# Side-chain changes in a nanobody designed against YuzD

The target is the disulfide oxidoreductase YuzD from Bacillales: MGVKVTVYGSDVRCASCVNAPGSKETYEWIQAAIARKYGEKAAISYSYFDINRDDQPDADDTLLEQLQSDELFYPLVLVEEEIVGEGSPRLKPIYKALESHGIAEPSST

The starting binder is a 122-residue nanobody: QVQLVESGGGLVQAGGSLRLSCAASGSTSSIYEMGWYRQAPGKQRELVAVIYSGRPPEYADSVEGRSTISSDNAKNTVYLQLSSLKPEDTAVYYCNAVLLTAGSAIEFDDYWGQGTQVTVSS

The site covers two helical stretches of the target, one bearing Trp29 and Arg36 and the other Leu91 and Lys92, plus adjoining loops. Initially, the binder's CDR2 lies against Trp29 and Leu91, its Glu33 and Asp110 form salt bridges with Arg36, and its framework residues Asp61 and Glu64 pair with Lys92. Numbering is sequential along each chain, not by an antibody scheme. All structures and binding changes here come from computation, and none has been observed experimentally.

Round 1. Phenylalanine in place of Arg55 (CDR2), with glycine in place of Ala105 (CDR3), gives far better predicted binding than the starting design. Phe55 gives up the arginine's hydrogen bonds to the target's Thr26 and Glu25 backbone, but packs against Pro21, Glu25, Thr26 and Trp29. Gly105 only grazes the target's Glu40, and the binder's Tyr32 now meets Ala32. A ring plausibly suits the surface between proline and tryptophan, although the two changes cannot be credited separately. Both are carried forward.

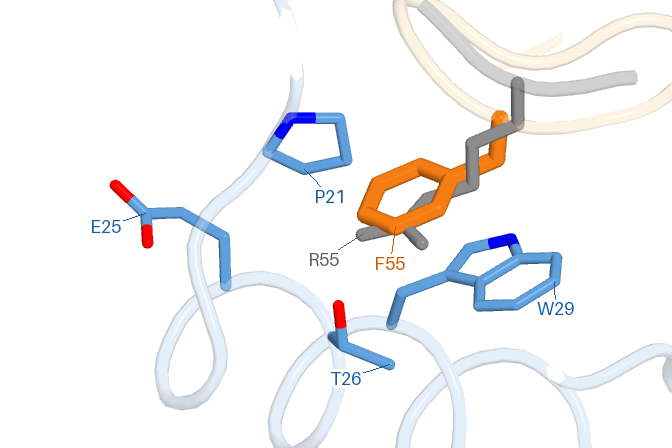
Phenylalanine in place of Arg55 beside Pro21, Glu25, Thr26 and Trp29, with the old side chain gray, the new one orange and target residues blue. Only one of the repeated predictions is pictured each time, with dashes for its possible hydrogen bonds; the text goes by what most predictions agree on, which may be fewer bonds.

Round 2. According to the prediction, the variant with methionine in place of Tyr32 (CDR1) and tryptophan in place of Phe55 binds far worse than the running best. The old residues rest on the target's Ala32 and its Trp29 patch, respectively. The variant cannot be placed reliably on the target, so contacts do not explain the loss. Neither change is kept.

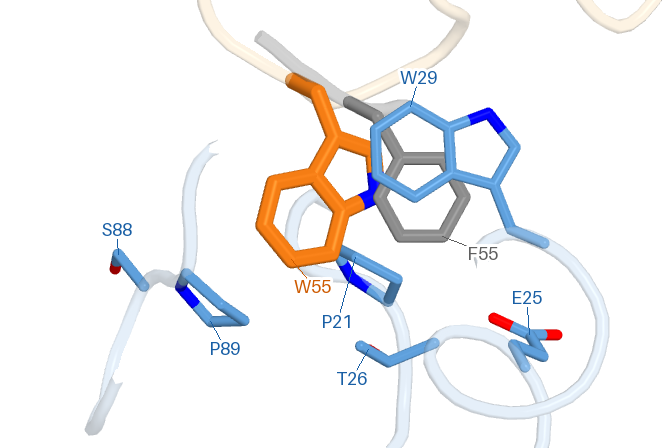
Tryptophan in place of Phe55, with the target's Pro21, Glu25, Thr26 and Trp29.

Round 3. With tyrosine in place of Glu58 (CDR2), the binder is expected to bind more avidly. The glutamate lies against the target's Leu91, whereas the tyrosine packs against Lys92 and Tyr95. Elsewhere, the binder's Tyr37 gains a hydrogen bond to Arg36, and its Pro57 loses a backbone hydrogen bond to Arg90. The ring probably benefits from covering the lysine's hydrocarbon stem and a neighboring aromatic. Tyr58 joins the running best.

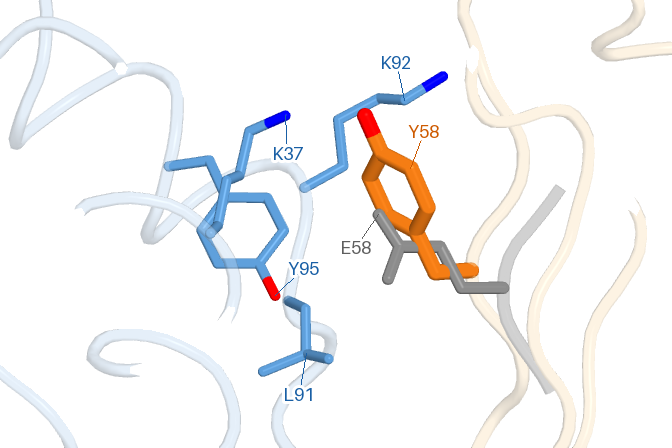
Tyrosine in place of Glu58, with the target's Leu91, Lys92 and Tyr95.

Round 4. Against the running best, a variant with phenylalanine in place of both Tyr59 (CDR2) and Asn96 (CDR3), and glutamate in place of Asp110 (CDR3), loses heavily on predicted affinity. Phe59 retains the backbone hydrogen bond to the target's Lys92, and Glu110 retains the salt bridge to Arg36. Phe96 replaces a hydrogen bond to Arg36 with packing, while the binder's Val98 and Phe108 lose touch with that arginine. Crowding around Arg36 is a possible cause, but no change is isolated. All are dropped.

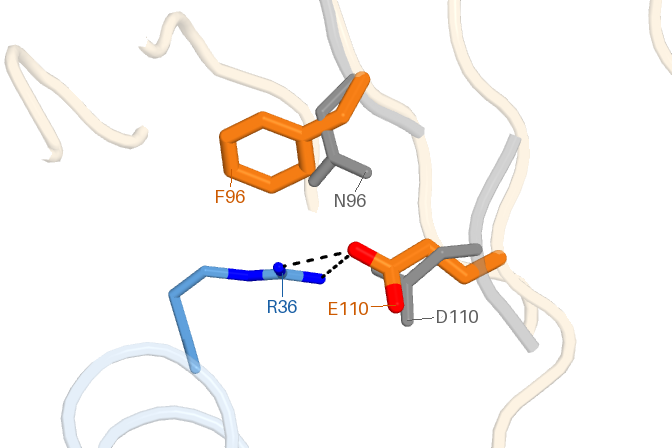
Phenylalanine in place of Asn96 and glutamate in place of Asp110 near the target's Arg36, with the old binder laid onto the new pose.

Round 5. Arginine in place of Gly54 (CDR2) yields essentially no change in computed affinity. The glycine only brushes the target's Pro21. The arginine packs against it, hydrogen-bonds to the backbone of Asn19 and Ala20, and forms a salt bridge with Glu25. It also approaches the positive Arg13, and that repulsion, with the cost of ordering a long side chain, may cancel the gains. The running best stands.

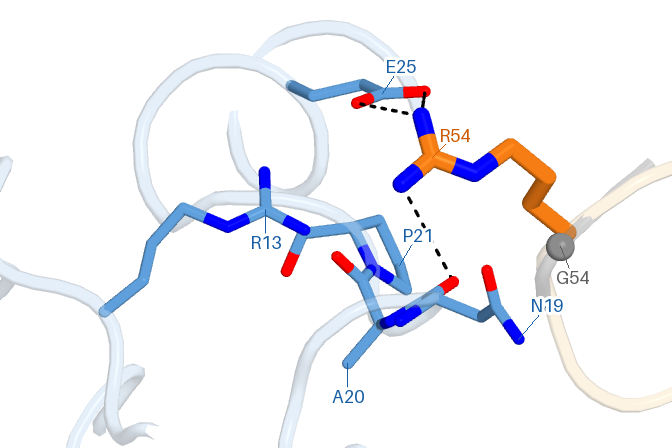
Arginine in place of Gly54, with the target's Arg13, Asn19, Ala20, Pro21 and Glu25.

Round 6. If we introduce phenylalanine in place of Tyr32, arginine in place of Gly54 and aspartate in place of Tyr58, we expect much looser binding. Phe32 shifts from the target's Ala32 to Trp29 and Ala33, and Arg54 meets Glu25 and Trp29. Asp58 forms a salt bridge with Arg90 and a hydrogen bond to the Lys92 backbone, but abandons Tyr95. The binder's Tyr37 also loses its hydrogen bond to Arg36. Given round 3, losing the ring at 58 is a reasonable but unproven explanation. The variant is set aside.

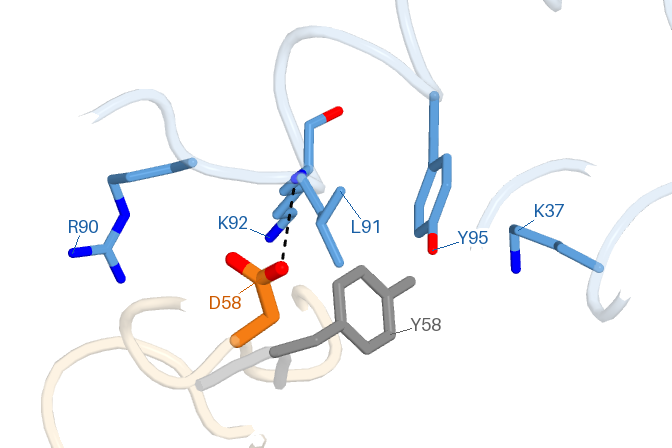
Aspartate in place of Tyr58, with the target's Arg90, Leu91, Lys92 and Tyr95.

Round 7. Tryptophan in place of Phe55, on its own, is predicted to be about equivalent to the running best. It covers the same target residues and adds a hydrogen bond to Thr26, while the binder's Pro56 loses contact with Trp29. Either ring appears to fit, which suggests that the loss in round 2 involves Met32, although the background now includes Tyr58. Phe55 stays.

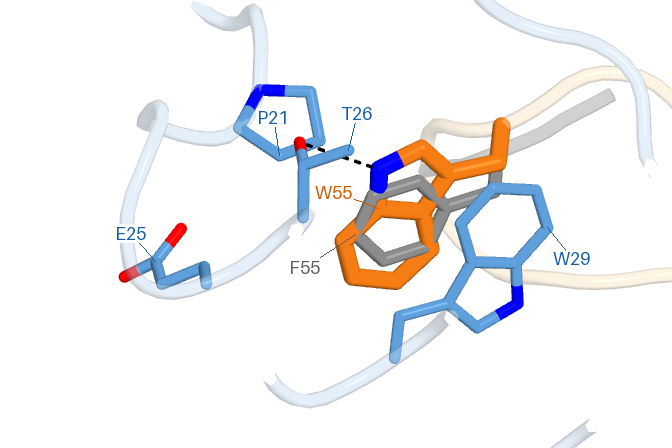
Tryptophan in place of Phe55, with the target's Pro21, Glu25, Thr26 and Trp29.

Round 8. The prediction is that isoleucine in place of Tyr58, glutamate in place of Tyr59 and serine in place of Gly105 together make binding far worse. Ile58 still reaches the target's Lys92 and Tyr95 and adds Leu91, and Glu59 preserves the backbone hydrogen bond to Lys92. Ser105 loses the faint contact with Glu40, and the binder's Tyr37 no longer bonds to Arg36. These modest differences do not readily account for so large a loss. None of the changes is retained.

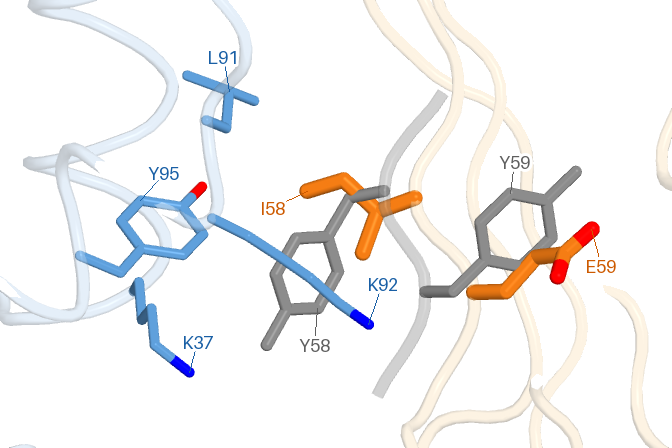
Isoleucine in place of Tyr58 and glutamate in place of Tyr59, with the target's Leu91, Lys92 and Tyr95.

Round 9. With valine in place of Tyr52 (CDR2), the modelled binder holds the target much as before. The tyrosine spans the target's Trp29 and Leu91, while the shorter valine reaches only Trp29. The binder's Tyr58 picks up Leu91, which may compensate. Position 52 thus seems to need neither a hydroxyl nor a full ring. The running best is unchanged.

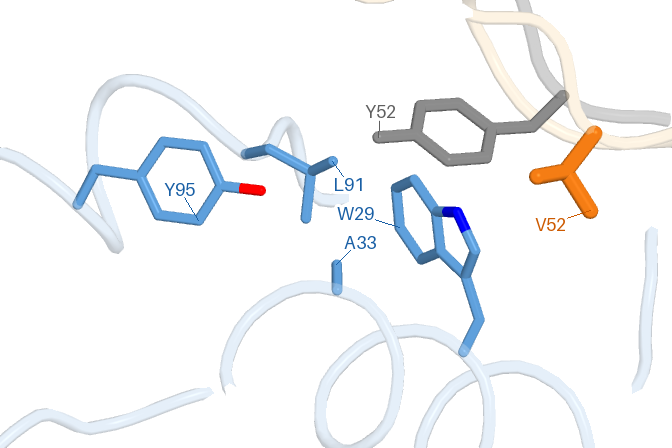
Valine in place of Tyr52, with the target's Trp29, Ala33, Leu91 and Tyr95.

Round 10. The variant with proline in place of Asp110 loses to the running best by a wide margin in predicted affinity. The salt bridge to the target's Arg36 disappears, and proline makes no stable contact. The binder's Val98 and Phe108 also leave Arg36, while its Glu33, Leu47 and Val50 pack there instead. The lost charge is a likely cause, though proline may also distort the CDR3 backbone. Asp110 is retained.

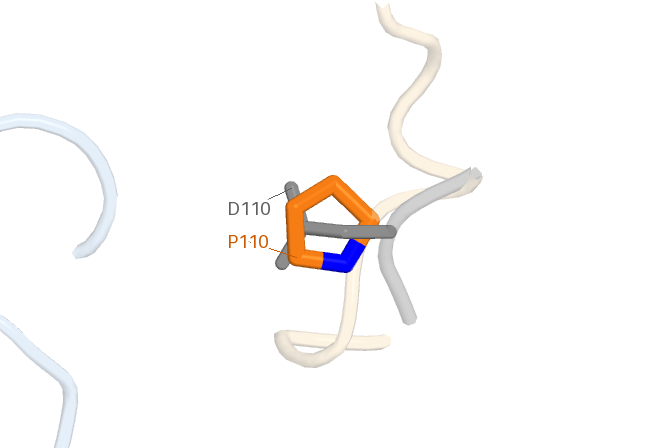
Proline in place of Asp110, with the old binder laid onto the new pose and no target residue close enough to be drawn.

Round 11. Glycine in place of Glu33 (CDR1) brings a large loss in computed affinity. The glutamate's salt bridge to the target's Arg36 is gone, and glycine offers no lasting contact. New packing by the binder's Ile106 on Gln31 and Phe108 on Ala32 does not appear to compensate. With round 10, this suggests that Arg36 needs both acidic partners. Glu33 stays.

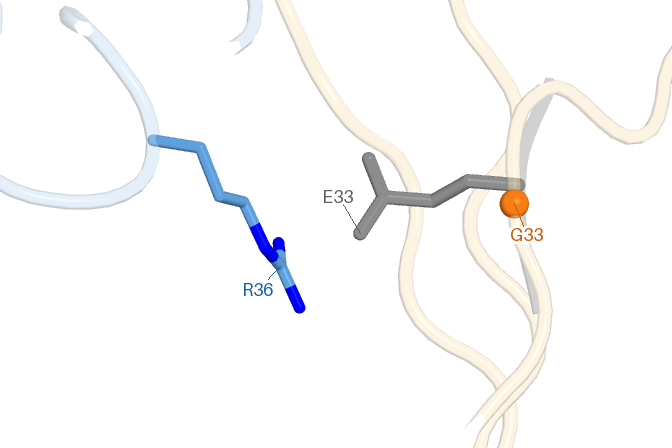
Glycine in place of Glu33, with the target's Arg36.

Round 12. If we introduce arginine in place of Pro57 (CDR2), histidine in place of Ile106 and lysine in place of Glu107 (both CDR3), predicted binding becomes much looser. In the running best, Pro57 grazes the target's Arg90, Ile106 bonds through its backbone to Glu40, and Glu107 lies at the edge of Glu40. No dependable binding arrangement emerges for the variant. Added positive charge may suit this arginine- and lysine-rich site poorly, but there are no contacts to confirm it. The changes are discarded.

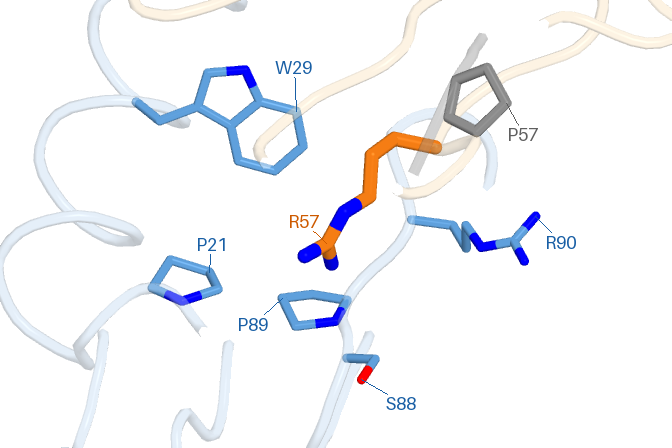
Arginine in place of Pro57, with the target's Trp29, Ser88, Pro89 and Arg90.

Round 13. Serine in place of Glu33, combined with arginine in place of Gly54, is predicted to be worse than the running best. Arg54 repeats its round 5 contacts, while Ser33 forfeits the salt bridge to the target's Arg36, and the binder's Tyr37 shifts its hydrogen bond to that residue's backbone. Since Arg54 alone makes little difference, the missing acid is the probable cause. Neither change is carried forward.

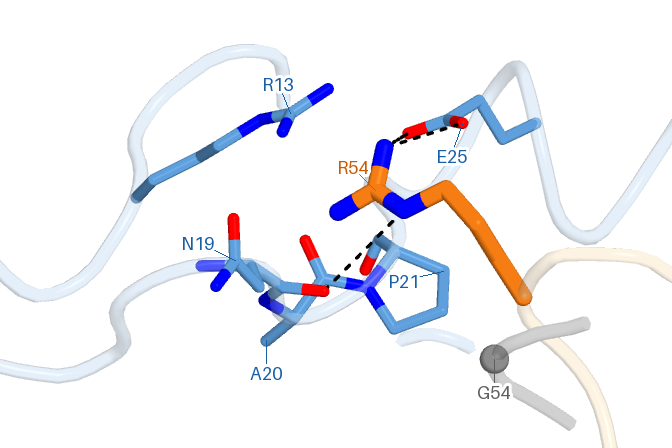
Arginine in place of Gly54, with the target's Arg13, Asn19, Ala20, Pro21 and Glu25.

Round 14. According to the prediction, phenylalanine in place of both Tyr32 and Tyr52, with arginine in place of Gly54, binds the target better than the running best. Phe32 extends the tyrosine's contact with the target's Ala32 to Trp29 and Ala33. Phe52 keeps Trp29 and Leu91, and Arg54 again engages Glu25 and the Asn19–Pro21 loop. The binder's Asp61 gains a salt bridge to Lys96, while its Asn96 loses the hydrogen bond to Arg36. Rings without hydroxyls may sit more easily on this nonpolar helix face, but the gain belongs to the combination. All three changes enter the running best.

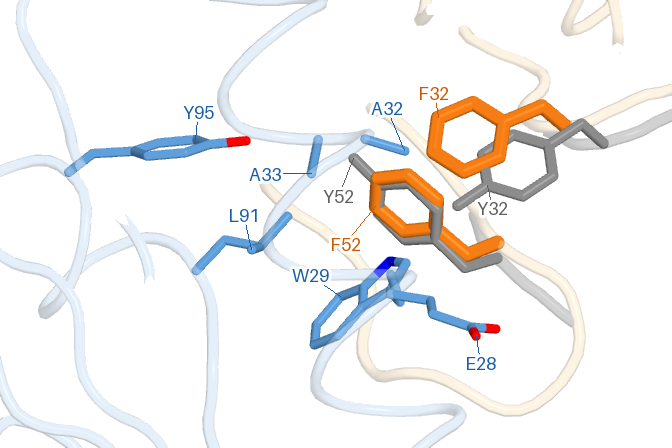
Phenylalanine in place of Tyr32 and Tyr52, with the target's Trp29, Ala32, Ala33 and Leu91.

Round 15. With leucine in place of Phe32, asparagine in place of Tyr58 and serine in place of Asp110, the binder is expected to bind far less avidly. The changes remove the ring on the target's Trp29 and Ala32, the ring on Lys92 and Tyr95, and an acid paired with Arg36. The variant's position on the target is uncertain, so the loss cannot be apportioned. It is not kept.

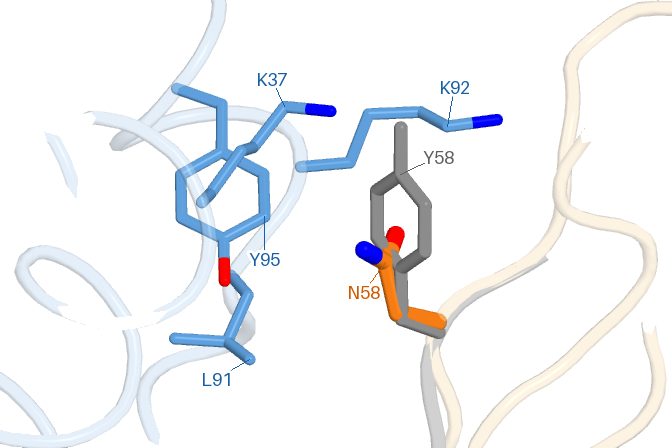
Asparagine in place of Tyr58 near the target's Leu91, Lys92 and Tyr95, with the variant laid onto the earlier design's pose.

Round 16. Against the running best, tyrosine in place of Arg54 with valine in place of Ile106 loses on predicted affinity. Tyr54 keeps only the packing on the target's Pro21, shedding the salt bridge and backbone hydrogen bonds along with the proximity to Arg13. Val106 still touches Glu40, but loses Ala35 and the backbone hydrogen bond. Either set of losses could be responsible, and both changes are dropped.

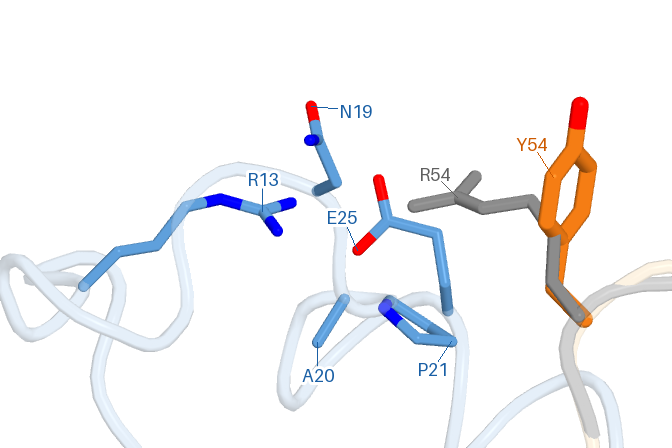
Tyrosine in place of Arg54, with the target's Arg13, Asn19, Ala20, Pro21 and Glu25.

The best design overall is that of round 14, which differs from the start by Phe32, Phe52, Arg54, Phe55, Tyr58 and Gly105. Its interface is modelled with confidence, and its predicted binding is far better than that of the starting design.

Its sequence is: QVQLVESGGGLVQAGGSLRLSCAASGSTSSIFEMGWYRQAPGKQRELVAVIFSRFPPYYADSVEGRSTISSDNAKNTVYLQLSSLKPEDTAVYYCNAVLLTAGSGIEFDDYWGQGTQVTVSS

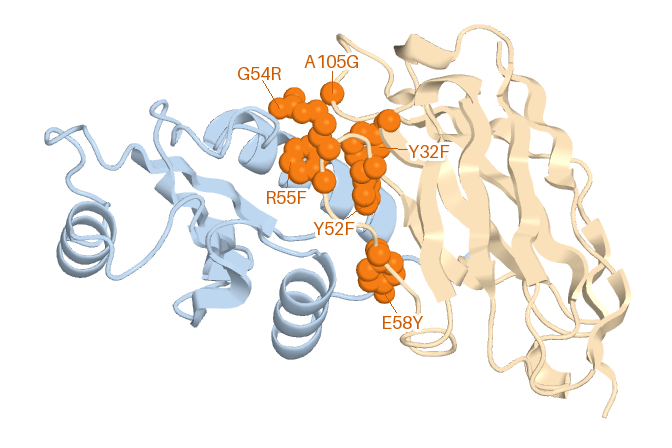
The whole final complex, with the target pale blue, the binder pale orange and the side chains that differ from the start as orange spheres.

Against this target, the predictions favor acidic residues at binder positions 33 and 110, both paired with the target's Arg36, with Val98 and Phe108 packed alongside. They favor nonpolar cover around the target's Trp29: phenylalanine or tryptophan at 55, a ring at 32, and a hydrophobic residue at 52, where valine is tolerated. On the other helix, they favor tyrosine at 58 against Lys92 and Tyr95. The binder's Asp61 and Glu64 also pair with lysines there, though neither is tested. Arginine at 54 is part of the best combination but brings no predicted gain alone.

The predictions argue most clearly against removing either acid from Arg36. Nonaromatic replacements at 32 or 58, a bulky residue at 96, and added positive charge at 57 and 107 also warrant caution, although each appears only alongside other changes.